# Nanobody variants against a bacterial glutaredoxin domain-containing protein

Target, a bacterial glutaredoxin domain-containing protein: MKHIIVYVKTGCPWCIGVTNLLKEKGVAHEERNVTQNKAFMDEMVQKSGQSKAPTLDIDGHILADSDKEQVAAYLGL

Starting binder, a 115-residue nanobody (VHH): QLQLVESGGGLVQAGGSMRLSCAASRNDDILWIGWHRQAPGKQRELVAKIFRGIPNYADSVKGRFTISRDNTKNTVYLQMNSLKVEDTAVYYCAAVLRYTYEAYWGQGTQVTVSS

Predicted complex (target, then binder):
């Protein structure tokens, strides 16, 4: 089972698209809201070099500034 | 506005070395500065970074690439050794500001590694 962290911003439509895809496909993940927690924002920036959500950490592989199509392609969904 | 200007790219043979430079117009309030690369038909990937003064590297370049910073010149360097054809890409310098989280990108510099 992959360990997936999804960095999201409050009210972000692309973030909602990604998290809905993962839920629909039964893919376990942890959401970290960067709008509500500066430490999570610093984490996202540290990992990706970017400040745009959604950003995913998939077993250490970073998909930054992504959407549900890119996430599906990477995960084979 | 922060300006980032890359230089040092070009053509190099596999096994060779190349040094990229990224000159920043100022140095205060940078949280993250580093290099991404994008090969044709592939997604942009992180190569190396300095976050809060601490360097870190993508697994694919560890032991071959070194990021360093000259505080007196507001310049970040990427020393690339033992270059492989798969290192061929446009290399982008990027920075994220500490308090605003605004991101700035350079124009990119082409690195081509020929076999």
């Amino acid at each position: 089972m992959k360990h997936i962290i999804v960095y999201v911003k409050t009210g972000c439509p692309w973030c909602i698209g990604v998290t809905n895809l993962l839920k629909e496909k039964g893919v376990a993940h942890e959401e970290r809201n960067v709008t509500q927690n500066k430490a999570f924002m610093d984490e996202m920036v540290q990992k990706s070099g970017q400040s745009k959500a959604p950003t995913l950490d998939i077993d250490g592989h970073i998909l930054a500034d992504s959407d549900k199509e890119q996430v599906a392609a990477y995960l084979g969904l | 506005q922060l300006q980032l200007v890359e230089s040092g790219g070009g053509l190099v043979q596999a096994g060779g070395s190349m040094r990229l430079s990224c000159a920043a117009s100022r140095n205060d309030d940078i949280l993250w500065i580093g290099w991404h690369r994008q090969a044709p038909g592939k997604q942009r990937e992180l190569v190396a970074k300095i976050f809060r003064g601490i360097p870190n590297y993508a697994d694919s370049v560890k032991g071959r690439f070194t990021i360093s910073r000259d505080n007196t010149k507001n310049t970040v360097y990427l020393q690339m050794n033992s270059l492989k054809v798969e290192d061929t890409a446009v290399y982008y310098c990027a920075a994220v500001l500490r308090y605003t989280y605004e991101a700035y990108w350079g124009q990119g510099t082409q690195v081509t590694v020929s076999s």

The target site includes a helical stretch bearing Lys38, Met41, Asp42, Val45, Gln46 and Ser48, followed by the loop residues Gly49, Gln50 and Ser51. Numbering is sequential along each chain and follows no antibody scheme. All structures and binding outcomes here are computed rather than measured. Each round is compared with the parent sequence, the best design up to that point.

## The CDR2 and CDR3 loops

Round 1 applies F51M+R52D+Y101V to the starting binder, which has no reliable pose from which to read contacts. Relative to the parent sequence, the substitutions are predicted to disfavor complex formation and are dropped. The variant's placement is also uncertain, so contacts cannot explain why.

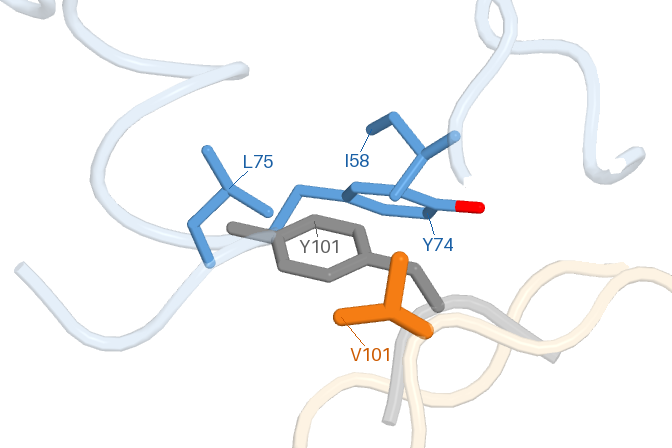
Y101V, with the old binder laid onto the new pose, the old side chain gray, the new one orange and target Ile58, Tyr74 and Leu75 blue. Dashes in these pictures mark polar contacts in a single prediction; the description keeps to bonds found in a majority of the models.

Round 2 makes F51I alone, trading a CDR2 aromatic ring with unknown partners for a branched aliphatic chain. The modelled binder holds the target more loosely, and Phe51 stays. No dependable pose emerges, but hydrophobicity alone appears insufficient here.

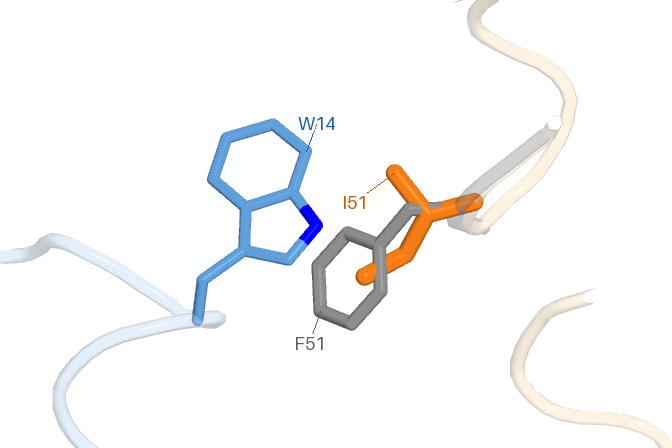
F51I and target Trp14, with the old binder laid onto the new pose.

Round 3 reverses a CDR3 charge with R98D; the arginine's partners are likewise unknown. The binder is now expected to bind more readily, and this variant becomes the parent sequence. A defined pose appears, in which Asp98 forms a salt bridge with target Lys38. That attraction probably outweighs repulsion from the nearby target Asp42.

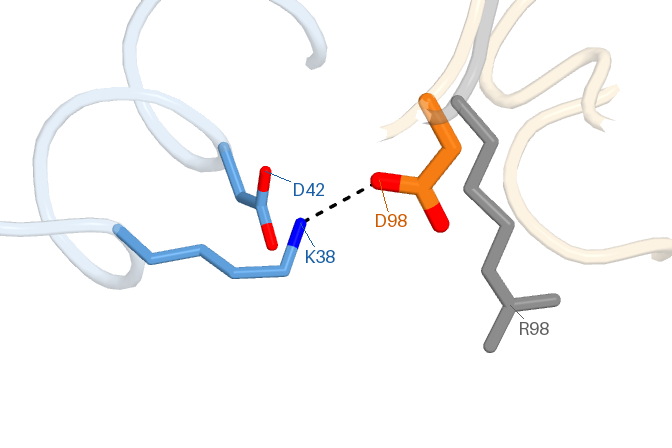
R98D beside target Lys38 and Asp42.

## The junction of helix and loop

Round 4 combines W32F+N56G+D98L. In CDR1, Trp32 rests against target Val45, Gln46 and Gly49; Asn56 has no lasting contact, and Asp98 pairs with target Lys38. The predicted interface is far better, and all three substitutions carry forward.

Phe32 still meets Val45 and Gly49, while Gly56 and Leu98 have no steady partners. The binder's framework His36 gains a hydrogen bond to the Gly49 backbone, and its Phe51 reaches Val45. The smaller ring may allow closer seating, though this round cannot apportion credit.

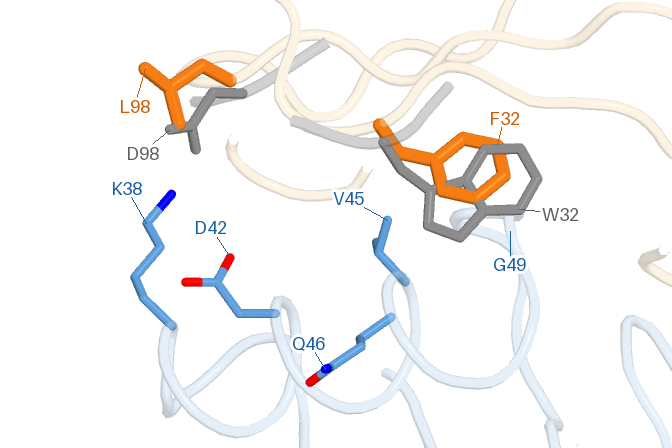
W32F+D98L with target Lys38, Asp42, Val45, Gln46 and Gly49.

Round 5 makes the reversal F32W, where Phe32 touches target Val45 and Gly49. The modelled interface becomes much weaker, so Phe32 stays. Trp32 regains Gln46 and hydrogen-bonds to the Val45 backbone, but binder His36 loses its hydrogen bond and Phe51 leaves Val45. This supports W32F as a major part of the previous gain: the bulky indole seems to add contacts at its neighbors' expense.

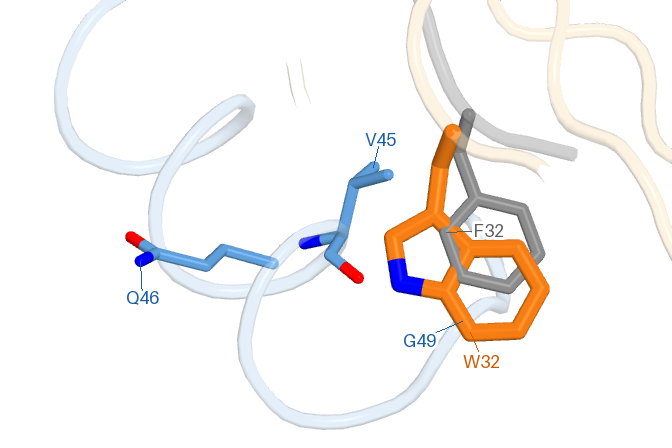
F32W beside target Val45, Gln46 and Gly49.

## The helix face from Lys38 to Gln46

Round 6 introduces Y101W in CDR3. Tyr101 lies against target Lys38, Met41 and Asp42, hydrogen-bonding to Asp42 and, through its backbone, to Ser51. The predicted effect is much weaker binding, and Tyr101 stays. The pose shifts, Trp101 finds no stable contact, and the binder's His36 bond disappears. The space probably suits a single ring with a polar tip.

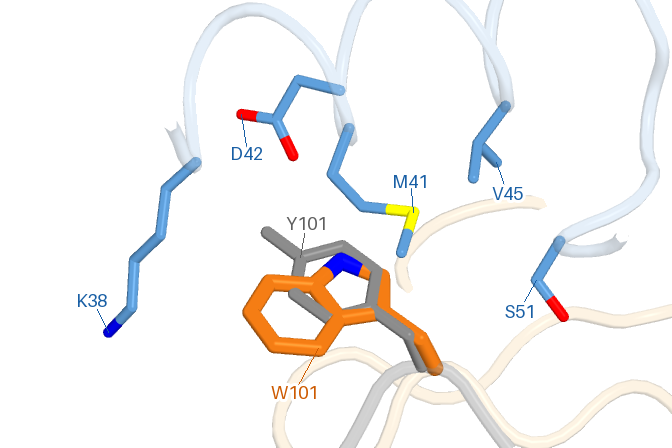
Y101W with target Lys38, Met41, Asp42, Val45 and Ser51.

Round 7 tries L31K+F51L+V96W. All three original residues touch target Val45; Phe51 also meets Asp42 and Gln46, and Val96 meets Gln50. The combination is predicted to strongly disfavor complex formation and is set aside. The binder can no longer be placed reliably. Added charge or bulk may disrupt the hydrophobic cluster around Val45, but no single substitution can be blamed.

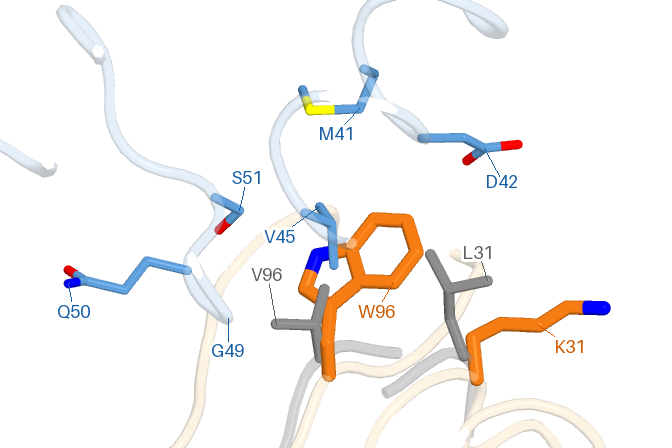
L31K+V96W laid onto the earlier design's pose, with target Met41, Asp42, Val45, Gly49, Gln50 and Ser51.

Round 8 tests L31A+F51W+Y99F. Leu31 touches target Val45, Phe51 spans Asp42, Val45 and Gln46, and Tyr99 has no steady partner. The modelled binder grips more loosely, leaving the parent sequence in place. Trp51 keeps the same partners and Phe99 stays unengaged, but Ala31 falls short of Val45 and the binder's His36 bond is lost. Either loss could contribute.

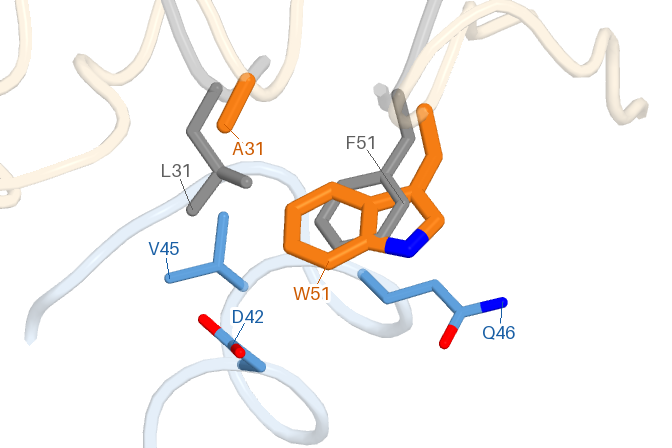
L31A+F51W beside target Asp42, Val45 and Gln46.

Round 9 makes F51N, putting a small amide in place of the ring that covers target Asp42, Val45 and Gln46. The binder is expected to bind far less readily, so Phe51 stays. No credible pose remains, which suggests that the ring's nonpolar surface helps seat the binder.

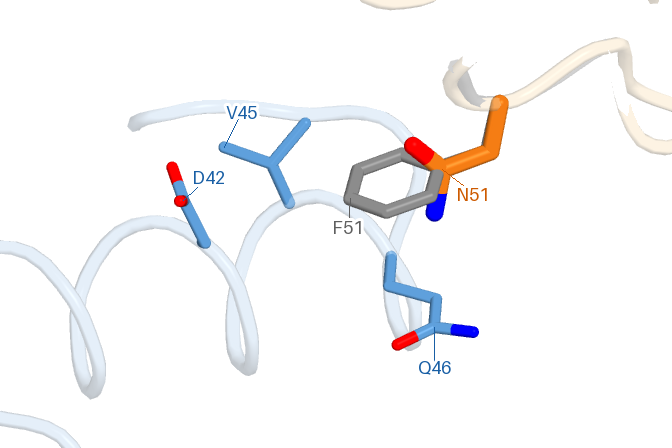
F51N laid onto the earlier design's pose, with target Asp42, Val45 and Gln46.

Round 10 applies L31Y+F51H+V96I to three binder residues surrounding target Val45. The computed interface is far worse, and none is kept. Tyr31 and His51 both hydrogen-bond to target Asp42, His51 also bonds to Gln46, and Ile96 extends to Ser51. However, binder Tyr101 loses its own bond to Asp42. The new polar groups may compete for that carboxylate without repaying the cost of shedding water.

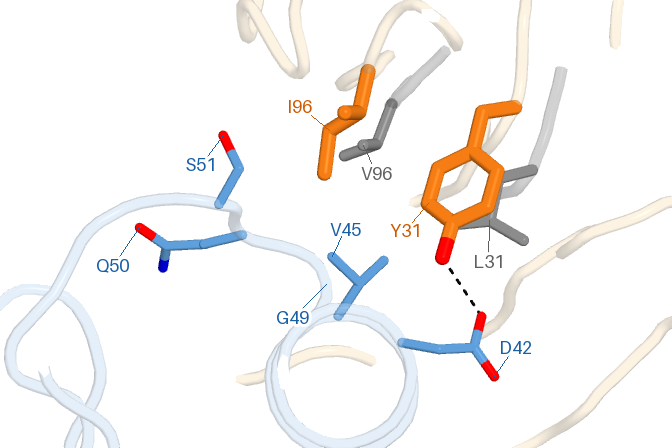
L31Y+V96I with target Asp42, Val45, Gly49, Gln50 and Ser51.

Round 11 makes Y101Q, replacing the phenol that lies along target Lys38, Met41 and Asp42. The interface is predicted to become much weaker, and Tyr101 is retained. The variant has no trustworthy pose. A flexible hydrogen-bonding chain apparently cannot stand in for tyrosine's shape.

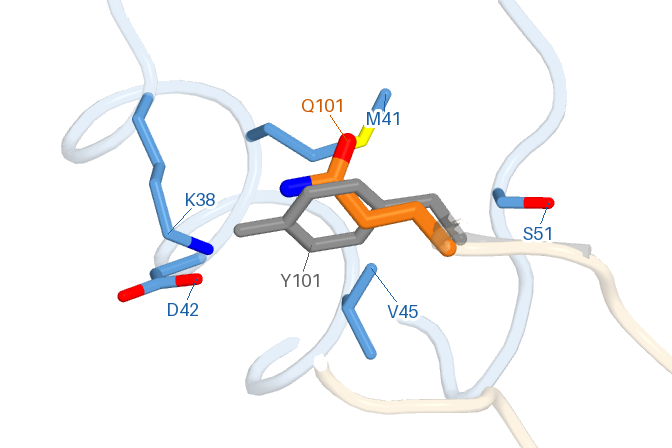
Y101Q with target Lys38, Met41, Asp42, Val45 and Ser51.

## The rings around Val45 and Gly49

Round 12 adds a hydroxyl, through F32Y, to the ring touching target Val45 and Gly49. The expected effect is much weaker binding, so Phe32 stays. Tyr32 keeps both partners, but binder His36 loses its packing and its hydrogen bond at Gly49. There seems to be no room for even one extra oxygen.

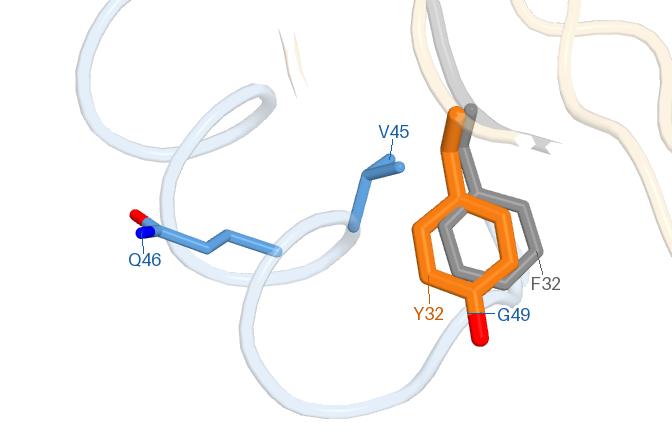
F32Y beside target Val45, Gln46 and Gly49.

Round 13 isolates F51W, enlarging the ring over target Asp42, Val45 and Gln46. It is predicted to strongly disfavor complex formation and is dropped. Trp51 retains only Gln46, and the binder's His36 bond breaks. The milder loss in round 8 hints that Ala31 makes room for the indole, although that variant also carries Y99F.

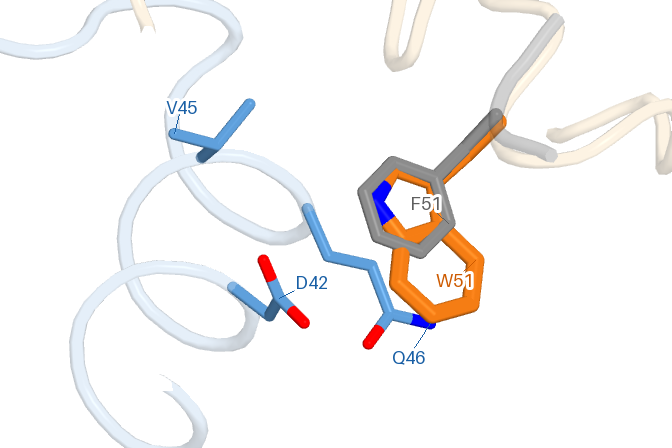
F51W beside target Asp42, Val45 and Gln46.

Round 14 uses F32M to put a flexible nonpolar chain where Phe32 meets target Val45 and Gly49. The modelled binder holds on more loosely, and Phe32 remains. Met32 keeps both partners, while binder Leu46 and Lys49 gain contacts with target Gly49 and Gln46, respectively. Contacts do not explain the decline, though ordering a flexible chain may carry a cost. The His36 bond survives, perhaps explaining why methionine costs less than tyrosine or tryptophan.

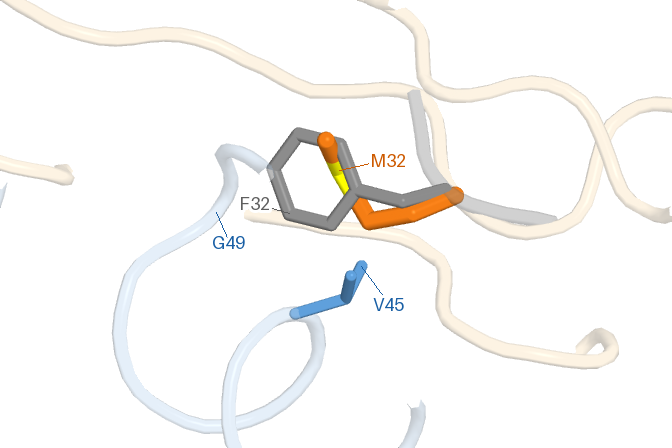
F32M beside target Val45 and Gly49.

## CDR3 and the flanking lysines

Round 15 makes L98D, returning aspartate to a position where leucine has no lasting contact. The binder is predicted to bind more readily, and the variant becomes the parent sequence. Asp98 restores the salt bridge to target Lys38, still close to Asp42. Binder Tyr99 now leans on Lys38, and Tyr101 trades packing there for Val45. Charge pairing is the likely benefit, implying that round 4 gains despite D98L.

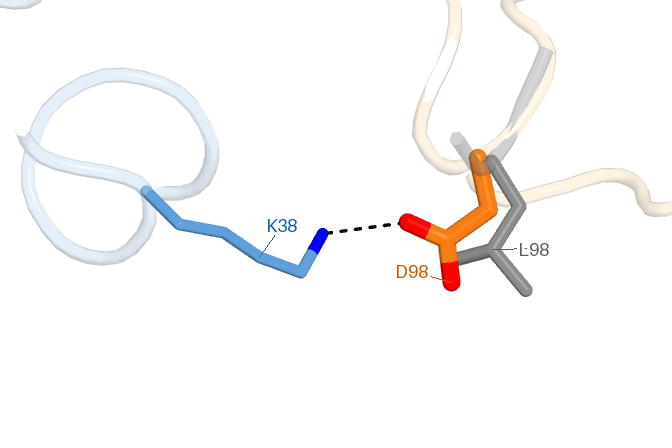
L98D beside target Lys38.

Round 16 combines D98L+Y99E+A103E. Asp98 and Tyr99 both engage target Lys38, while Ala103 only grazes Ser51. The computed interface is about equal to that of the parent sequence, which is kept. Leu98 gives up the salt bridge and Glu99 hardly reaches Lys38. Glu103, however, pairs with target Lys52, hydrogen-bonds to Ser51 and lies against Gln50. Gains on one flank plausibly offset losses on the other.

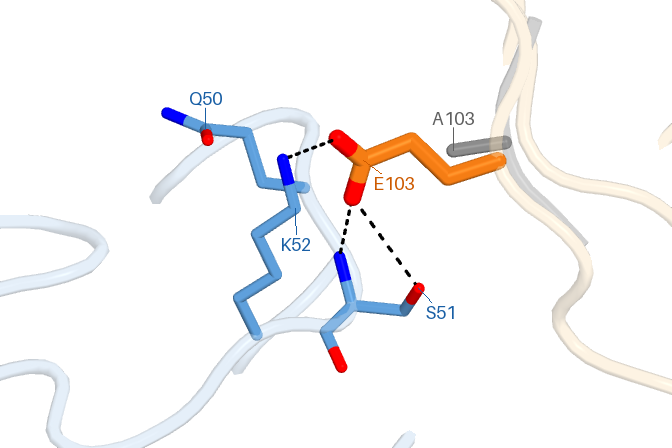
A103E with target Gln50, Ser51 and Lys52.

## The whole interface

The best design overall comes from round 15 and carries W32F+N56G+R98D: QLQLVESGGGLVQAGGSMRLSCAASRNDDILFIGWHRQAPGKQRELVAKIFRGIPGYADSVKGRFTISRDNTKNTVYLQMNSLKVEDTAVYYCAAVLDYTYEAYWGQGTQVTVSS

It ranks far above the start in predicted binding, with moderate confidence in the modelled interface. N56G is never tested alone, so its contribution is unknown.

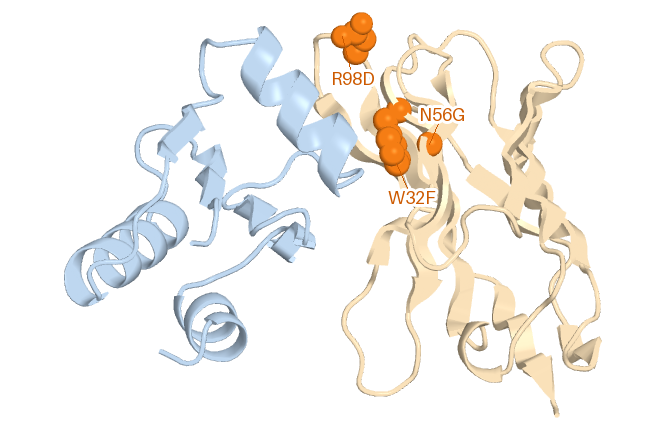
The final complex, with the target pale blue, the binder pale orange and side chains that differ from the start as orange spheres.

The predictions favor a compact nonpolar cluster around target Val45, built from binder Leu31, Phe32, Phe51 and Val96. Phenylalanine is the best residue tried at both 32 and 51; evidence for 31 and 96 comes only from combined substitutions. The hydrogen bond from binder His36 to the target Gly49 backbone accompanies the best variants.

In CDR3, the predictions favor tyrosine at 101, packing against target Met41 and Val45 while hydrogen-bonding to Lys38 and Asp42, and aspartate at 98 to pair with Lys38. Glutamate at 103, facing target Lys52, merits a separate test. They disfavor larger rings at 32, 51 and 101, aliphatic or amide replacements for those rings, and polar groups in the Val45 cluster, even when these add hydrogen bonds.